# Tuning a nanobody against HPr, substitution by substitution

The target was HPr from Collinsella, a small phosphocarrier protein of the bacterial sugar phosphotransferase system. The site lay across two helical stretches and an adjoining loop.

Target sequence: MYSKTTTIVNASGLHARPAAVFAKQAGAYESKVTIRNITKASSALDATSMLSIMMLAAKQGDEVEIAAEGADEEKAVDELVQLLEDGCGE

Starting nanobody (VHH): QVQLQESGGGLVQAGGSLRLSCAASGSIDSGYDIGWYRQAPGKQRELVAHSTGRGFTGYADSVKGRFTISRDNAKNTVYLQMNSLKPEDTAVYYCNAIRIDDSADYSEYWGQGTQVTVSS

Here is the predicted structure of the unmutated complex.
Amino acid sequence: MYSKTTTIVNASGLHARPAAVFAKQAGAYESKVTIRNITKASSALDATSMLSIMMLAAKQGDEVEIAAEGADEEKAVDELVQLLEDGCGE
Amino acid sequence: QVQLQESGGGLVQAGGSLRLSCAASGSIDSGYDIGWYRQAPGKQRELVAHSTGRGFTGYADSVKGRFTISRDNAKNTVYLQMNSLKPEDTAVYYCNAIRIDDSADYSEYWGQGTQVTVSS
């Protein structure tokens, strides 16, 4: 298992569009990927699900944790953290 | 193409229970995430429960422990069991199905809503 934390940069948080972008990329890895909202003390949810991501209610400035377990776990976490820091295409 | 129709809403006393149903006209398979939203007068629409095609469920804190989402794929139907209802649960409840495509676009379908009213 490998994990990292990062801060949400999107002005409107992880709303539908960035949630879709993140979930699609999270689904491209072999590893099982989860995300949780540390700031709101959420449980870890399926990072490949748009509704799971939106349930986090992650706002700009919230800290989230991305975790993965599998053959490509370090690549998955590092790339998904970068995607969040880039604003998921926004 | 998916069409969704909710049923099971109504008037209930505080502490009571209701079971909402969401019937889908098209097949909802493991590629669809299913959600229940609600919207109370003067408030924004809120996601209260969801079920992923991979077996995860999630609940808003305001309903956790009282509401349970389930799927019956054989009947192409999703349920929301609502127990220990409070007046604050009064809202129109909407079923939602969402699927992400290859371009990170998504297909999203909504039902027309069913009214739930909880009296004190």

Numbering runs sequentially along each chain and follows no antibody scheme. On HPr, one helical stretch presented A16, R17, A20, V21 and K24, the other presented M50, L51, S52, M54 and M55, and the loop supplied L45, D46, T48 and S49.

All structures and outcomes here were computed, and none has been tested experimentally. Each step was made on the best design so far, called the template, and compared with it.

## Step 1: D33N

In terms of predicted binding, D33N was a step backward from the template. The nanobody's D33, in CDR1, had packed against HPr's S49 and L51 and hydrogen-bonded to S49 and the M50 backbone. With asparagine, no reliable pose emerged. The two side chains are similar in size, so the loss suggested that a charged hydrogen-bond acceptor mattered here.

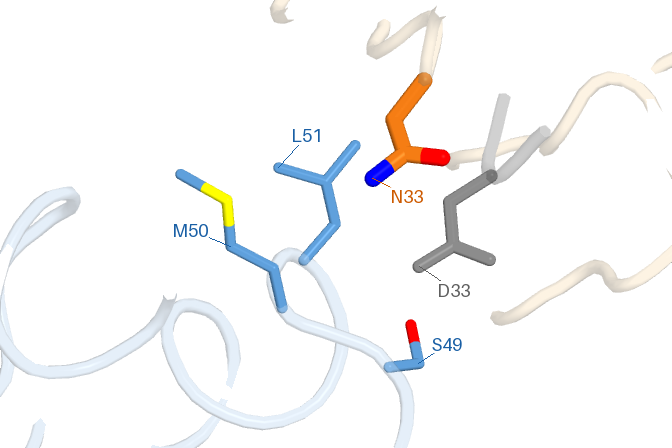
D33N beside HPr's S49, M50 and L51, with the old side chain in gray, the new one in orange and target residues in blue. Here and below, any dashes link polar atoms that lie close in one sampled model; a bond that most other predictions lack is treated as absent in the text.

## Step 2: Y106S

Y106S was predicted to destabilize the complex. The CDR3 tyrosine had rested on the target's A16 and M50, spanning both helical stretches, and the serine variant could not be placed with confidence. Serine keeps a hydroxyl but lacks the ring, which probably did the useful work on these nonpolar side chains.

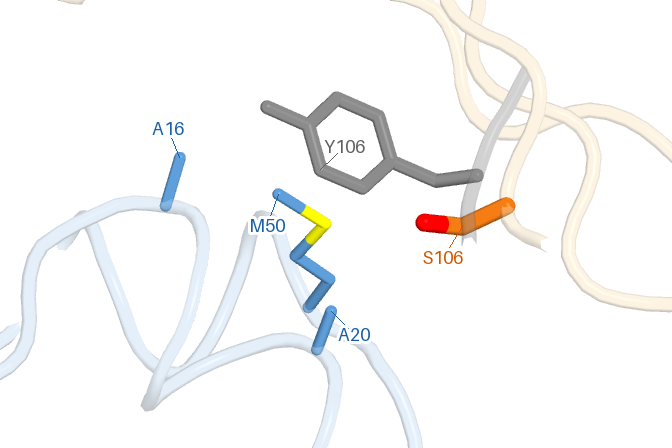
Y106S with the target's A16, A20 and M50.

## Step 3: F56Y

The outcome of F56Y was no real change in modelled binding. Either ring at this CDR2 position packed on HPr's D46, and the added hydroxyl found no hydrogen-bond partner on the target. The nanobody's D33 lost its bond to the M50 backbone, at no evident cost.

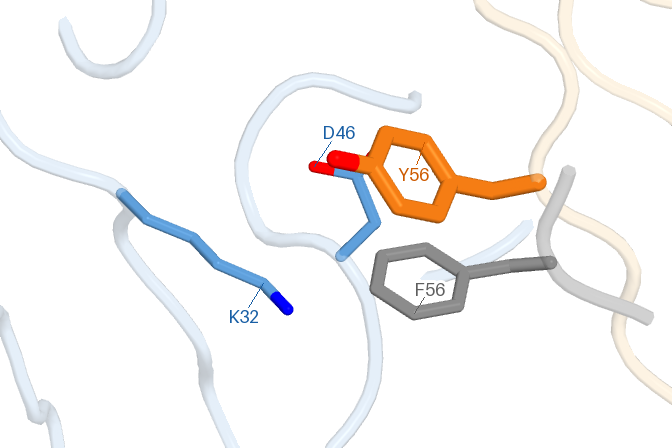
F56Y with the target's K32 and D46.

## Step 4: G58W + I100M

For predicted binding, G58W + I100M was a setback. G58 in CDR2 had only grazed HPr's M55, while I100 in CDR3 had packed on K24 and M50. The double variant had no dependable pose. Tryptophan may have crowded the interface, or flexible methionine may have fitted less well, but the effects could not be separated.

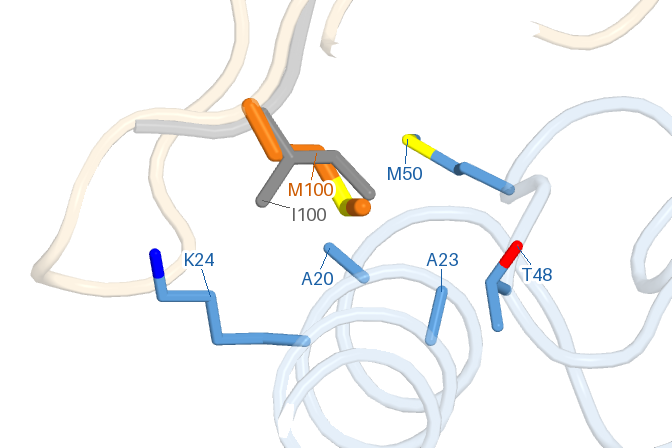
I100M with the target's A20, A23, K24, T48 and M50.

## Step 5: A104E

A104E left the computed stability of the complex essentially unchanged. This CDR3 position kept its backbone hydrogen bond to HPr's R17 but stopped packing on V21 and K24, and the glutamate formed no salt bridge with either basic neighbor. Elsewhere, the nanobody's D102 gained a backbone hydrogen bond to K24, while D33 lost its bond to the M50 backbone.

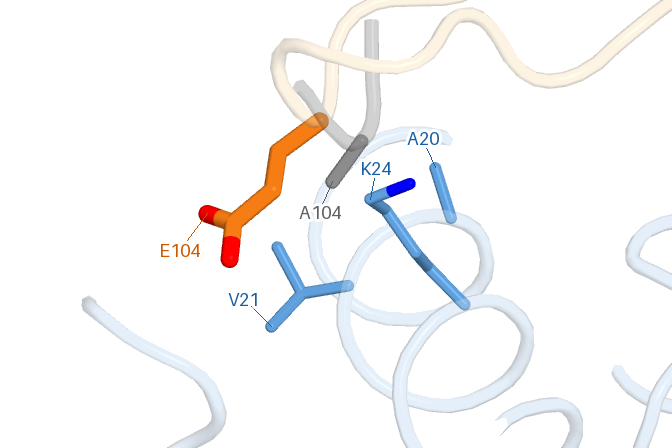
A104E with the target's A20, V21 and K24.

## Step 6: D105A

The predicted outcome of D105A was no real change in binding. D105 in CDR3 had formed a salt bridge with HPr's R17, whereas alanine made no lasting contact, and the nanobody's D33 again let go of the M50 backbone. Surface salt bridges often barely repay the cost of shedding water, which may explain why this one was dispensable.

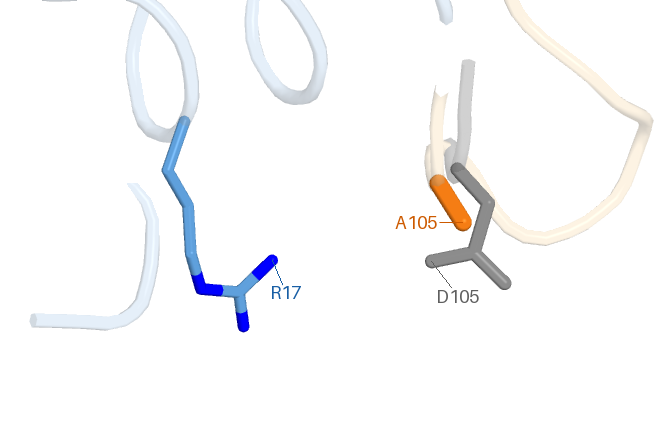
D105A with the target's R17.

## Step 7: D33E

In terms of predicted binding, D33E was an improvement. Glutamate kept the aspartate's contacts, and added packing on HPr's M50 and a hydrogen bond to the L51 backbone. The nanobody's R54 also gained a salt bridge with the target's D46.

M50 and L51 lie at the start of a helical stretch, where exposed backbone NH groups typically welcome a carboxylate. The extra methylene probably brought the acid within better reach of them. E33 became part of the template.

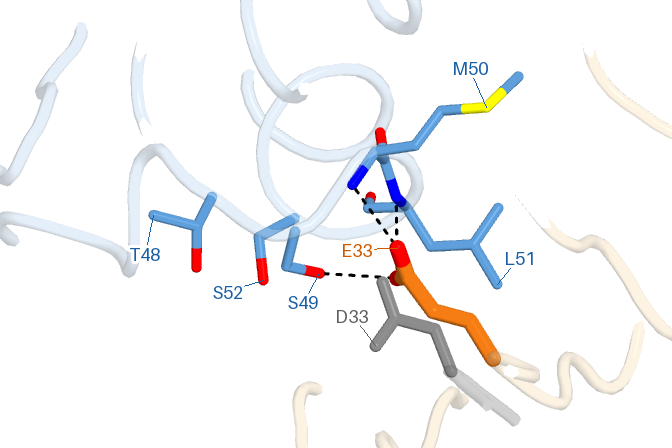
D33E with the target's T48, S49, M50, L51 and S52.

## Step 8: Y106Q

Y106Q was predicted to destabilize the complex severely, and no trustworthy pose remained. Glutamine reaches farther than serine, yet it was no substitute for the tyrosine lying on HPr's A16 and M50. Together, the two substitutions suggested a need for a broad, largely nonpolar face.

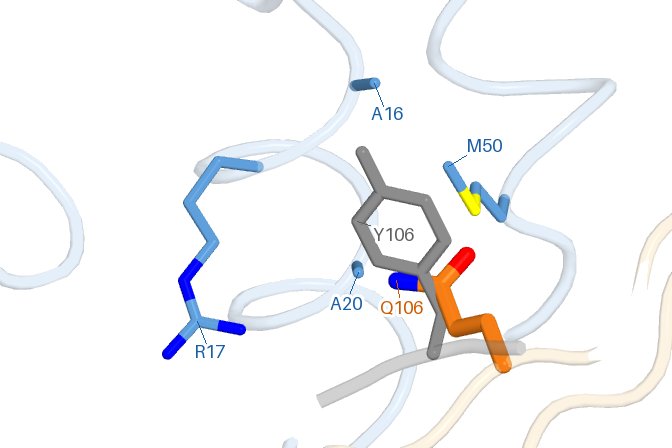
Y106Q with the target's A16, R17, A20 and M50.

## Step 9: D102N

The outcome of D102N was no appreciable change in expected binding. The CDR3 aspartate had formed a salt bridge with HPr's K24, which asparagine only brushed. Like the pairing with R17, this one appeared to contribute little. The template kept D102.

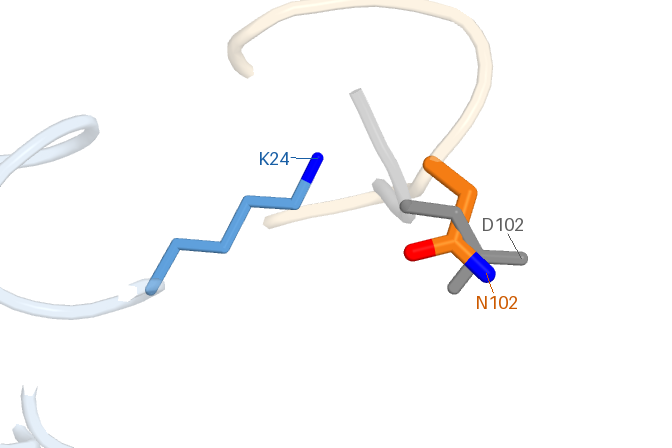
D102N with the target's K24.

## Step 10: T52F + A104G

As modelled, T52F + A104G bound less well than the template. In CDR2, phenylalanine turned a faint contact with HPr's S49 into packing on T48 and S49. In CDR3, glycine gave up alanine's packing on V21 and K24 and merely skimmed A20 and V21.

The nanobody also lost E33's packing on M50, H50's hydrogen bond to S52 and R54's salt bridge with D46. The new ring may have disturbed its neighbors, or glycine may have loosened CDR3; neither was tested alone.

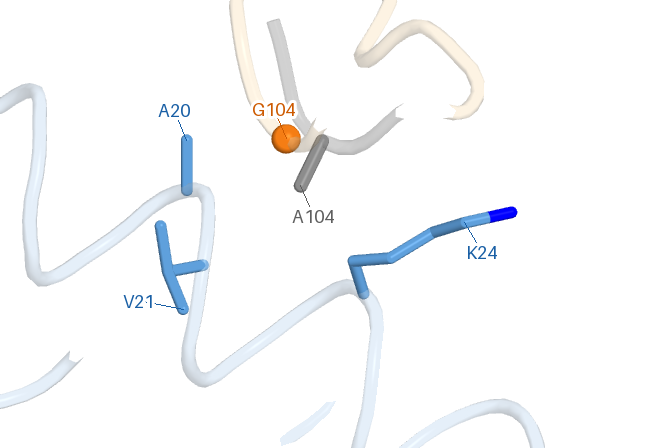
A104G with the target's A20, V21 and K24.

## Step 11: E33T + R54E

E33T + R54E strongly destabilized the predicted complex, leaving no credible pose. Threonine removed the carboxylate that had engaged HPr's S49 and the M50 and L51 backbone. R54 in CDR2 had paired with D46 and hydrogen-bonded to T48, so glutamate there risked repulsion from D46. Either substitution could have accounted for the loss.

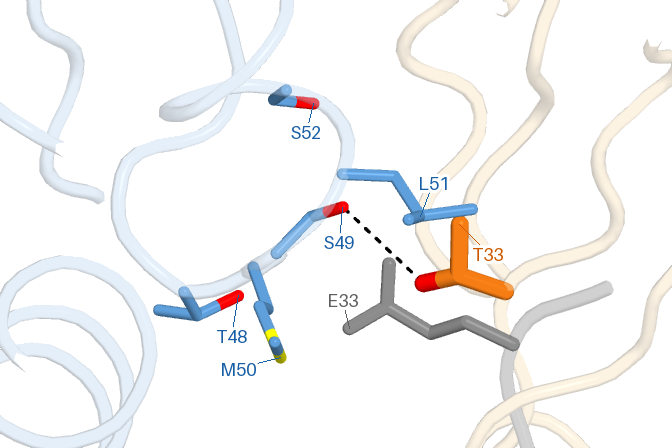
E33T with the target's T48, S49, M50, L51 and S52.

## Step 12: H50Y

The outcome of H50Y was a gain in predicted binding. Both residues at this CDR2 position packed on HPr's L51, S52 and M55 and hydrogen-bonded to S52, so the contacts alone did not explain it. Plausibly, the larger ring covered the leucine and methionine better while still offering the serine a polar partner. Y50 was carried forward.

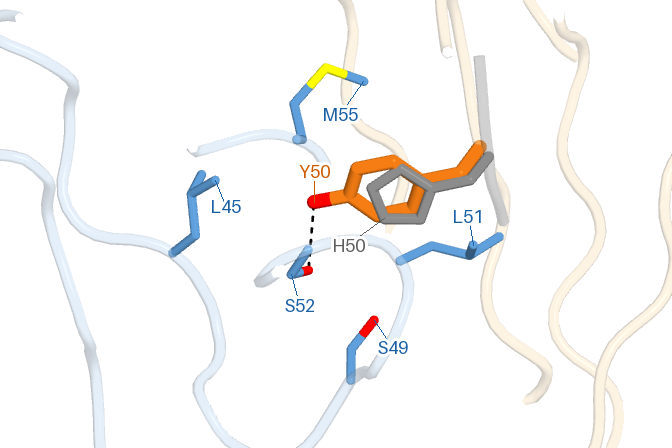
H50Y with the target's L45, S49, L51, S52 and M55.

## Step 13: D102N

On the template carrying Y50, D102N was neither a gain nor a loss in predicted binding. The salt bridge with HPr's K24 gave way to a backbone hydrogen bond with the same residue. The charge again looked optional, and the template stayed as it was.

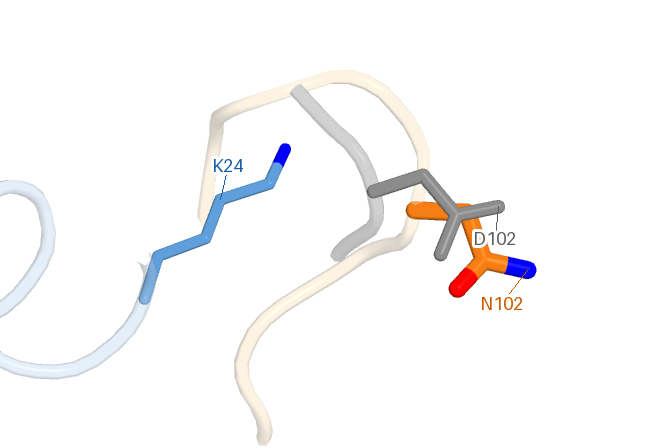
D102N with the target's K24.

## Step 14: Y59R + I100F + D105T

Y59R + I100F + D105T was computed to weaken the complex. Position 59 in CDR2 remained in only glancing contact with HPr's M55. F100 kept isoleucine's packing on A20 and M50 but traded K24 for A23, and T105 lost the salt bridge with R17.

Elsewhere, the nanobody's F56 gained packing on D46, but D102 lost its salt bridge with K24, A104 its packing on K24, and Y106 its packing on A16. Since D105A had been tolerated, a bulky F100 displacing CDR3 was a reasonable, though unproven, explanation.

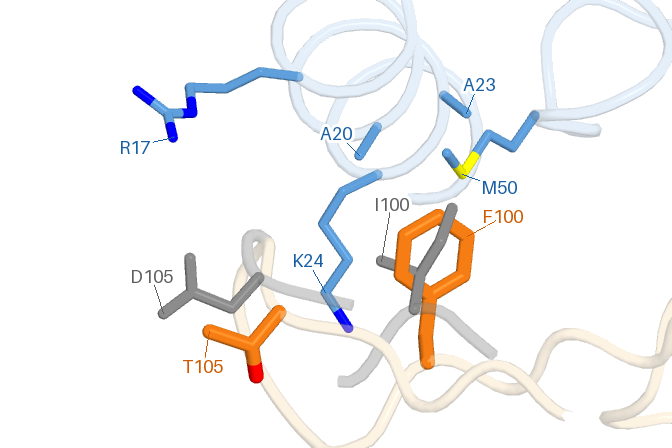
I100F and D105T with the target's R17, A20, A23, K24 and M50.

## Step 15: E33D + T52S + F56D

The outcome of E33D + T52S + F56D was little change in modelled binding. D33 kept hydrogen bonds to HPr's S49 and the M50 backbone, plus packing on L51, but lost the L51 backbone bond and the packing on S49 and M50. S52 in the nanobody grazed S49, as threonine had. D56 replaced a faint contact with D46 by a nearby like charge, and Y50 lost its hydrogen bond to the target's S52.

These contacts looked poorer and did not explain the even result. None of the substitutions was kept.

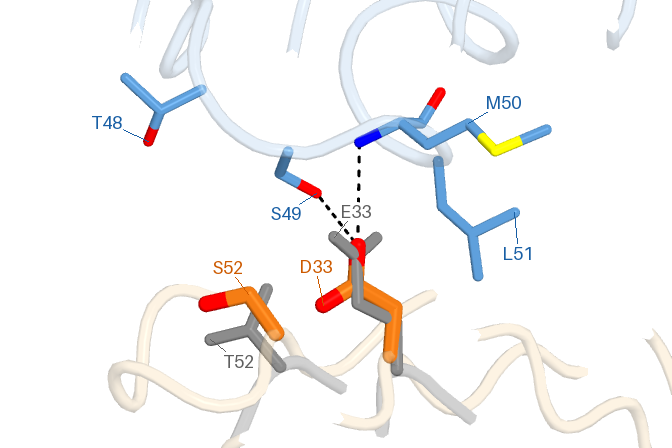
E33D and T52S with the target's T48, S49, M50 and L51.

## Step 16: I34M

In terms of predicted binding, I34M was level with the template. Both side chains at this CDR1 position made only marginal contact with HPr's L51. The residue probably serves the nanobody's own core, where one hydrophobic side chain can often replace another.

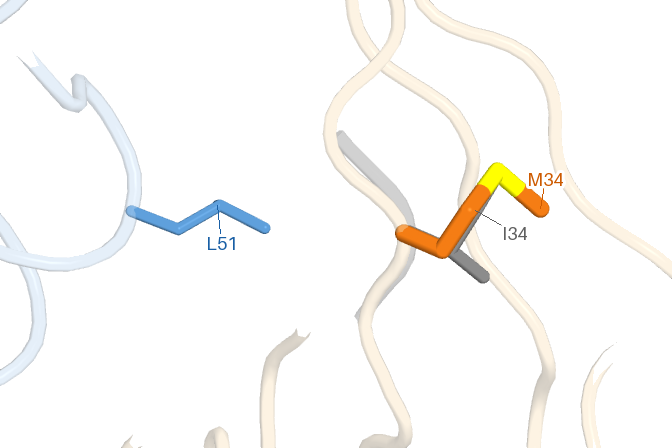
I34M with the target's L51.

## Step 17: D29S + Y59F + D102N

D29S + Y59F + D102N was predicted to stabilize the complex. Position 29 in CDR1 had no steady target contact before or after, position 59 still just skimmed HPr's M55, and N102 exchanged the K24 salt bridge for a light touch. The nanobody's I100 gained packing on A23, while A104 lost its packing on V21 and K24.

The contacts offered no clear reason for the gain. D102N alone had been neutral on earlier templates, so the other substitutions or the combination may have been responsible. All three entered the template.

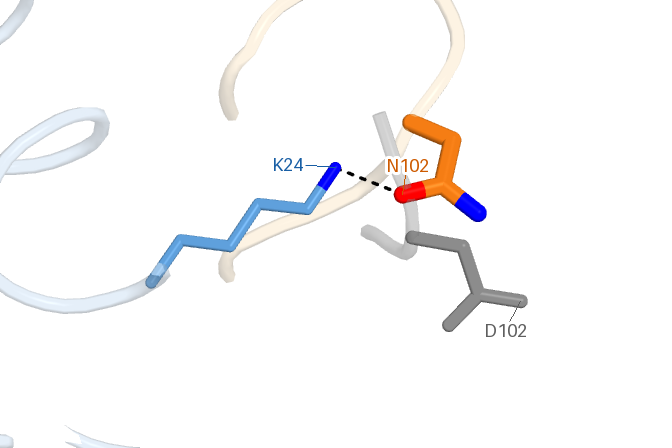
D102N with the target's K24.

## Step 18: I100A + A104P

The outcome of I100A + A104P was a gain in expected binding. I100 had packed on HPr's A23, K24 and M50, whereas alanine sat against A20 and M50. A104 had no steady contact by then, but proline packed on R17. The nanobody's E33 also picked up packing on M50.

A smaller residue may have let CDR3 settle closer to the helix, and proline may have stiffened the loop. Both were carried forward, with the credit belonging to the pair.

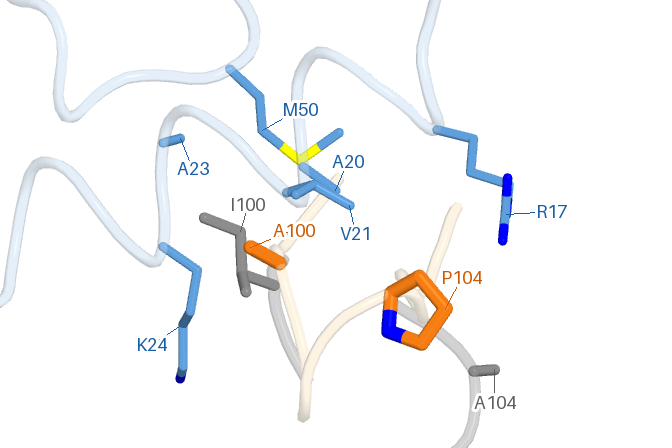
I100A and A104P with the target's R17, A20, V21, A23, K24 and M50.

## Step 19: E33D

For predicted binding, E33D was a large step backward. Glutamate had packed on HPr's S49, M50 and L51 and hydrogen-bonded to S49 and the backbone of both M50 and L51. With aspartate, no convincing pose was found.

This agreed with step 7 in favoring the longer reach. Aspartate had nevertheless been workable in the starting design and alongside the other substitutions of step 15, so its cost apparently depended on the surrounding residues.

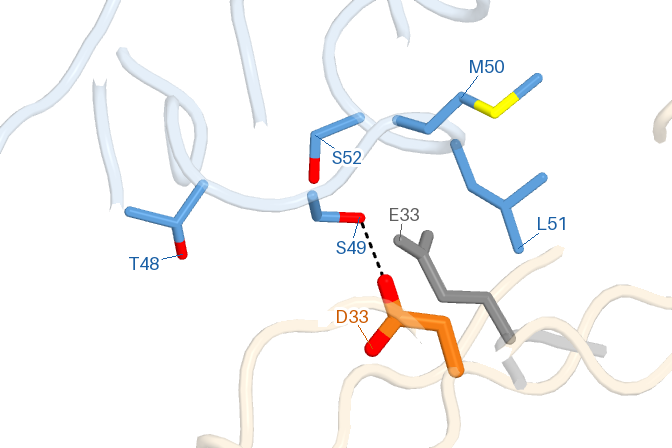
E33D with the target's T48, S49, M50, L51 and S52.

## The resulting design

The best design was the template from step 18, carrying D29S + D33E + H50Y + Y59F + I100A + D102N + A104P. It was predicted to bind far better than the starting nanobody, with a confidently modelled interface.

Final sequence: QVQLQESGGGLVQAGGSLRLSCAASGSISSGYEIGWYRQAPGKQRELVAYSTGRGFTGFADSVKGRFTISRDNAKNTVYLQMNSLKPEDTAVYYCNAIRADNSPDYSEYWGQGTQVTVSS

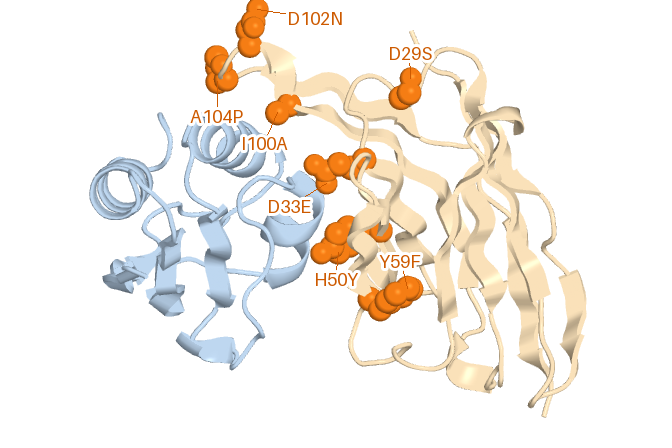
The whole final complex, with HPr in pale blue, the nanobody in pale orange and side chains that differ from the start as orange spheres.

## What this target wants from a binder

The predictions favored an interface centered on HPr's S49, M50 and L51. The clearest preference was for glutamate at nanobody position 33, long enough to hydrogen-bond to S49 and the backbone of both following residues. Aspartate was less dependable, and asparagine fared worse than aspartate.

Around that anchor, the models favored nonpolar cover. The nanobody's Y50 lay on L51 and M55 while hydrogen-bonding to S52, and Y106 spanned A16, R17, A20 and M50. The framework residue L47 packed on L51 and M55, and I98 in CDR3 on M50 and L51, though neither was varied. A small A100 against A20 and M50 was favored together with P104 against R17.

Salt bridges to the target's R17 and K24 were each dispensable in the predictions. The clearest things to avoid were shortening or neutralizing the acid at nanobody position 33 and replacing the Y106 ring with a smaller polar side chain. Extra bulk at 52, 58 or 100 and charge reversal at 54 also call for caution, although they appeared only in combinations that lowered predicted binding and were never tested alone.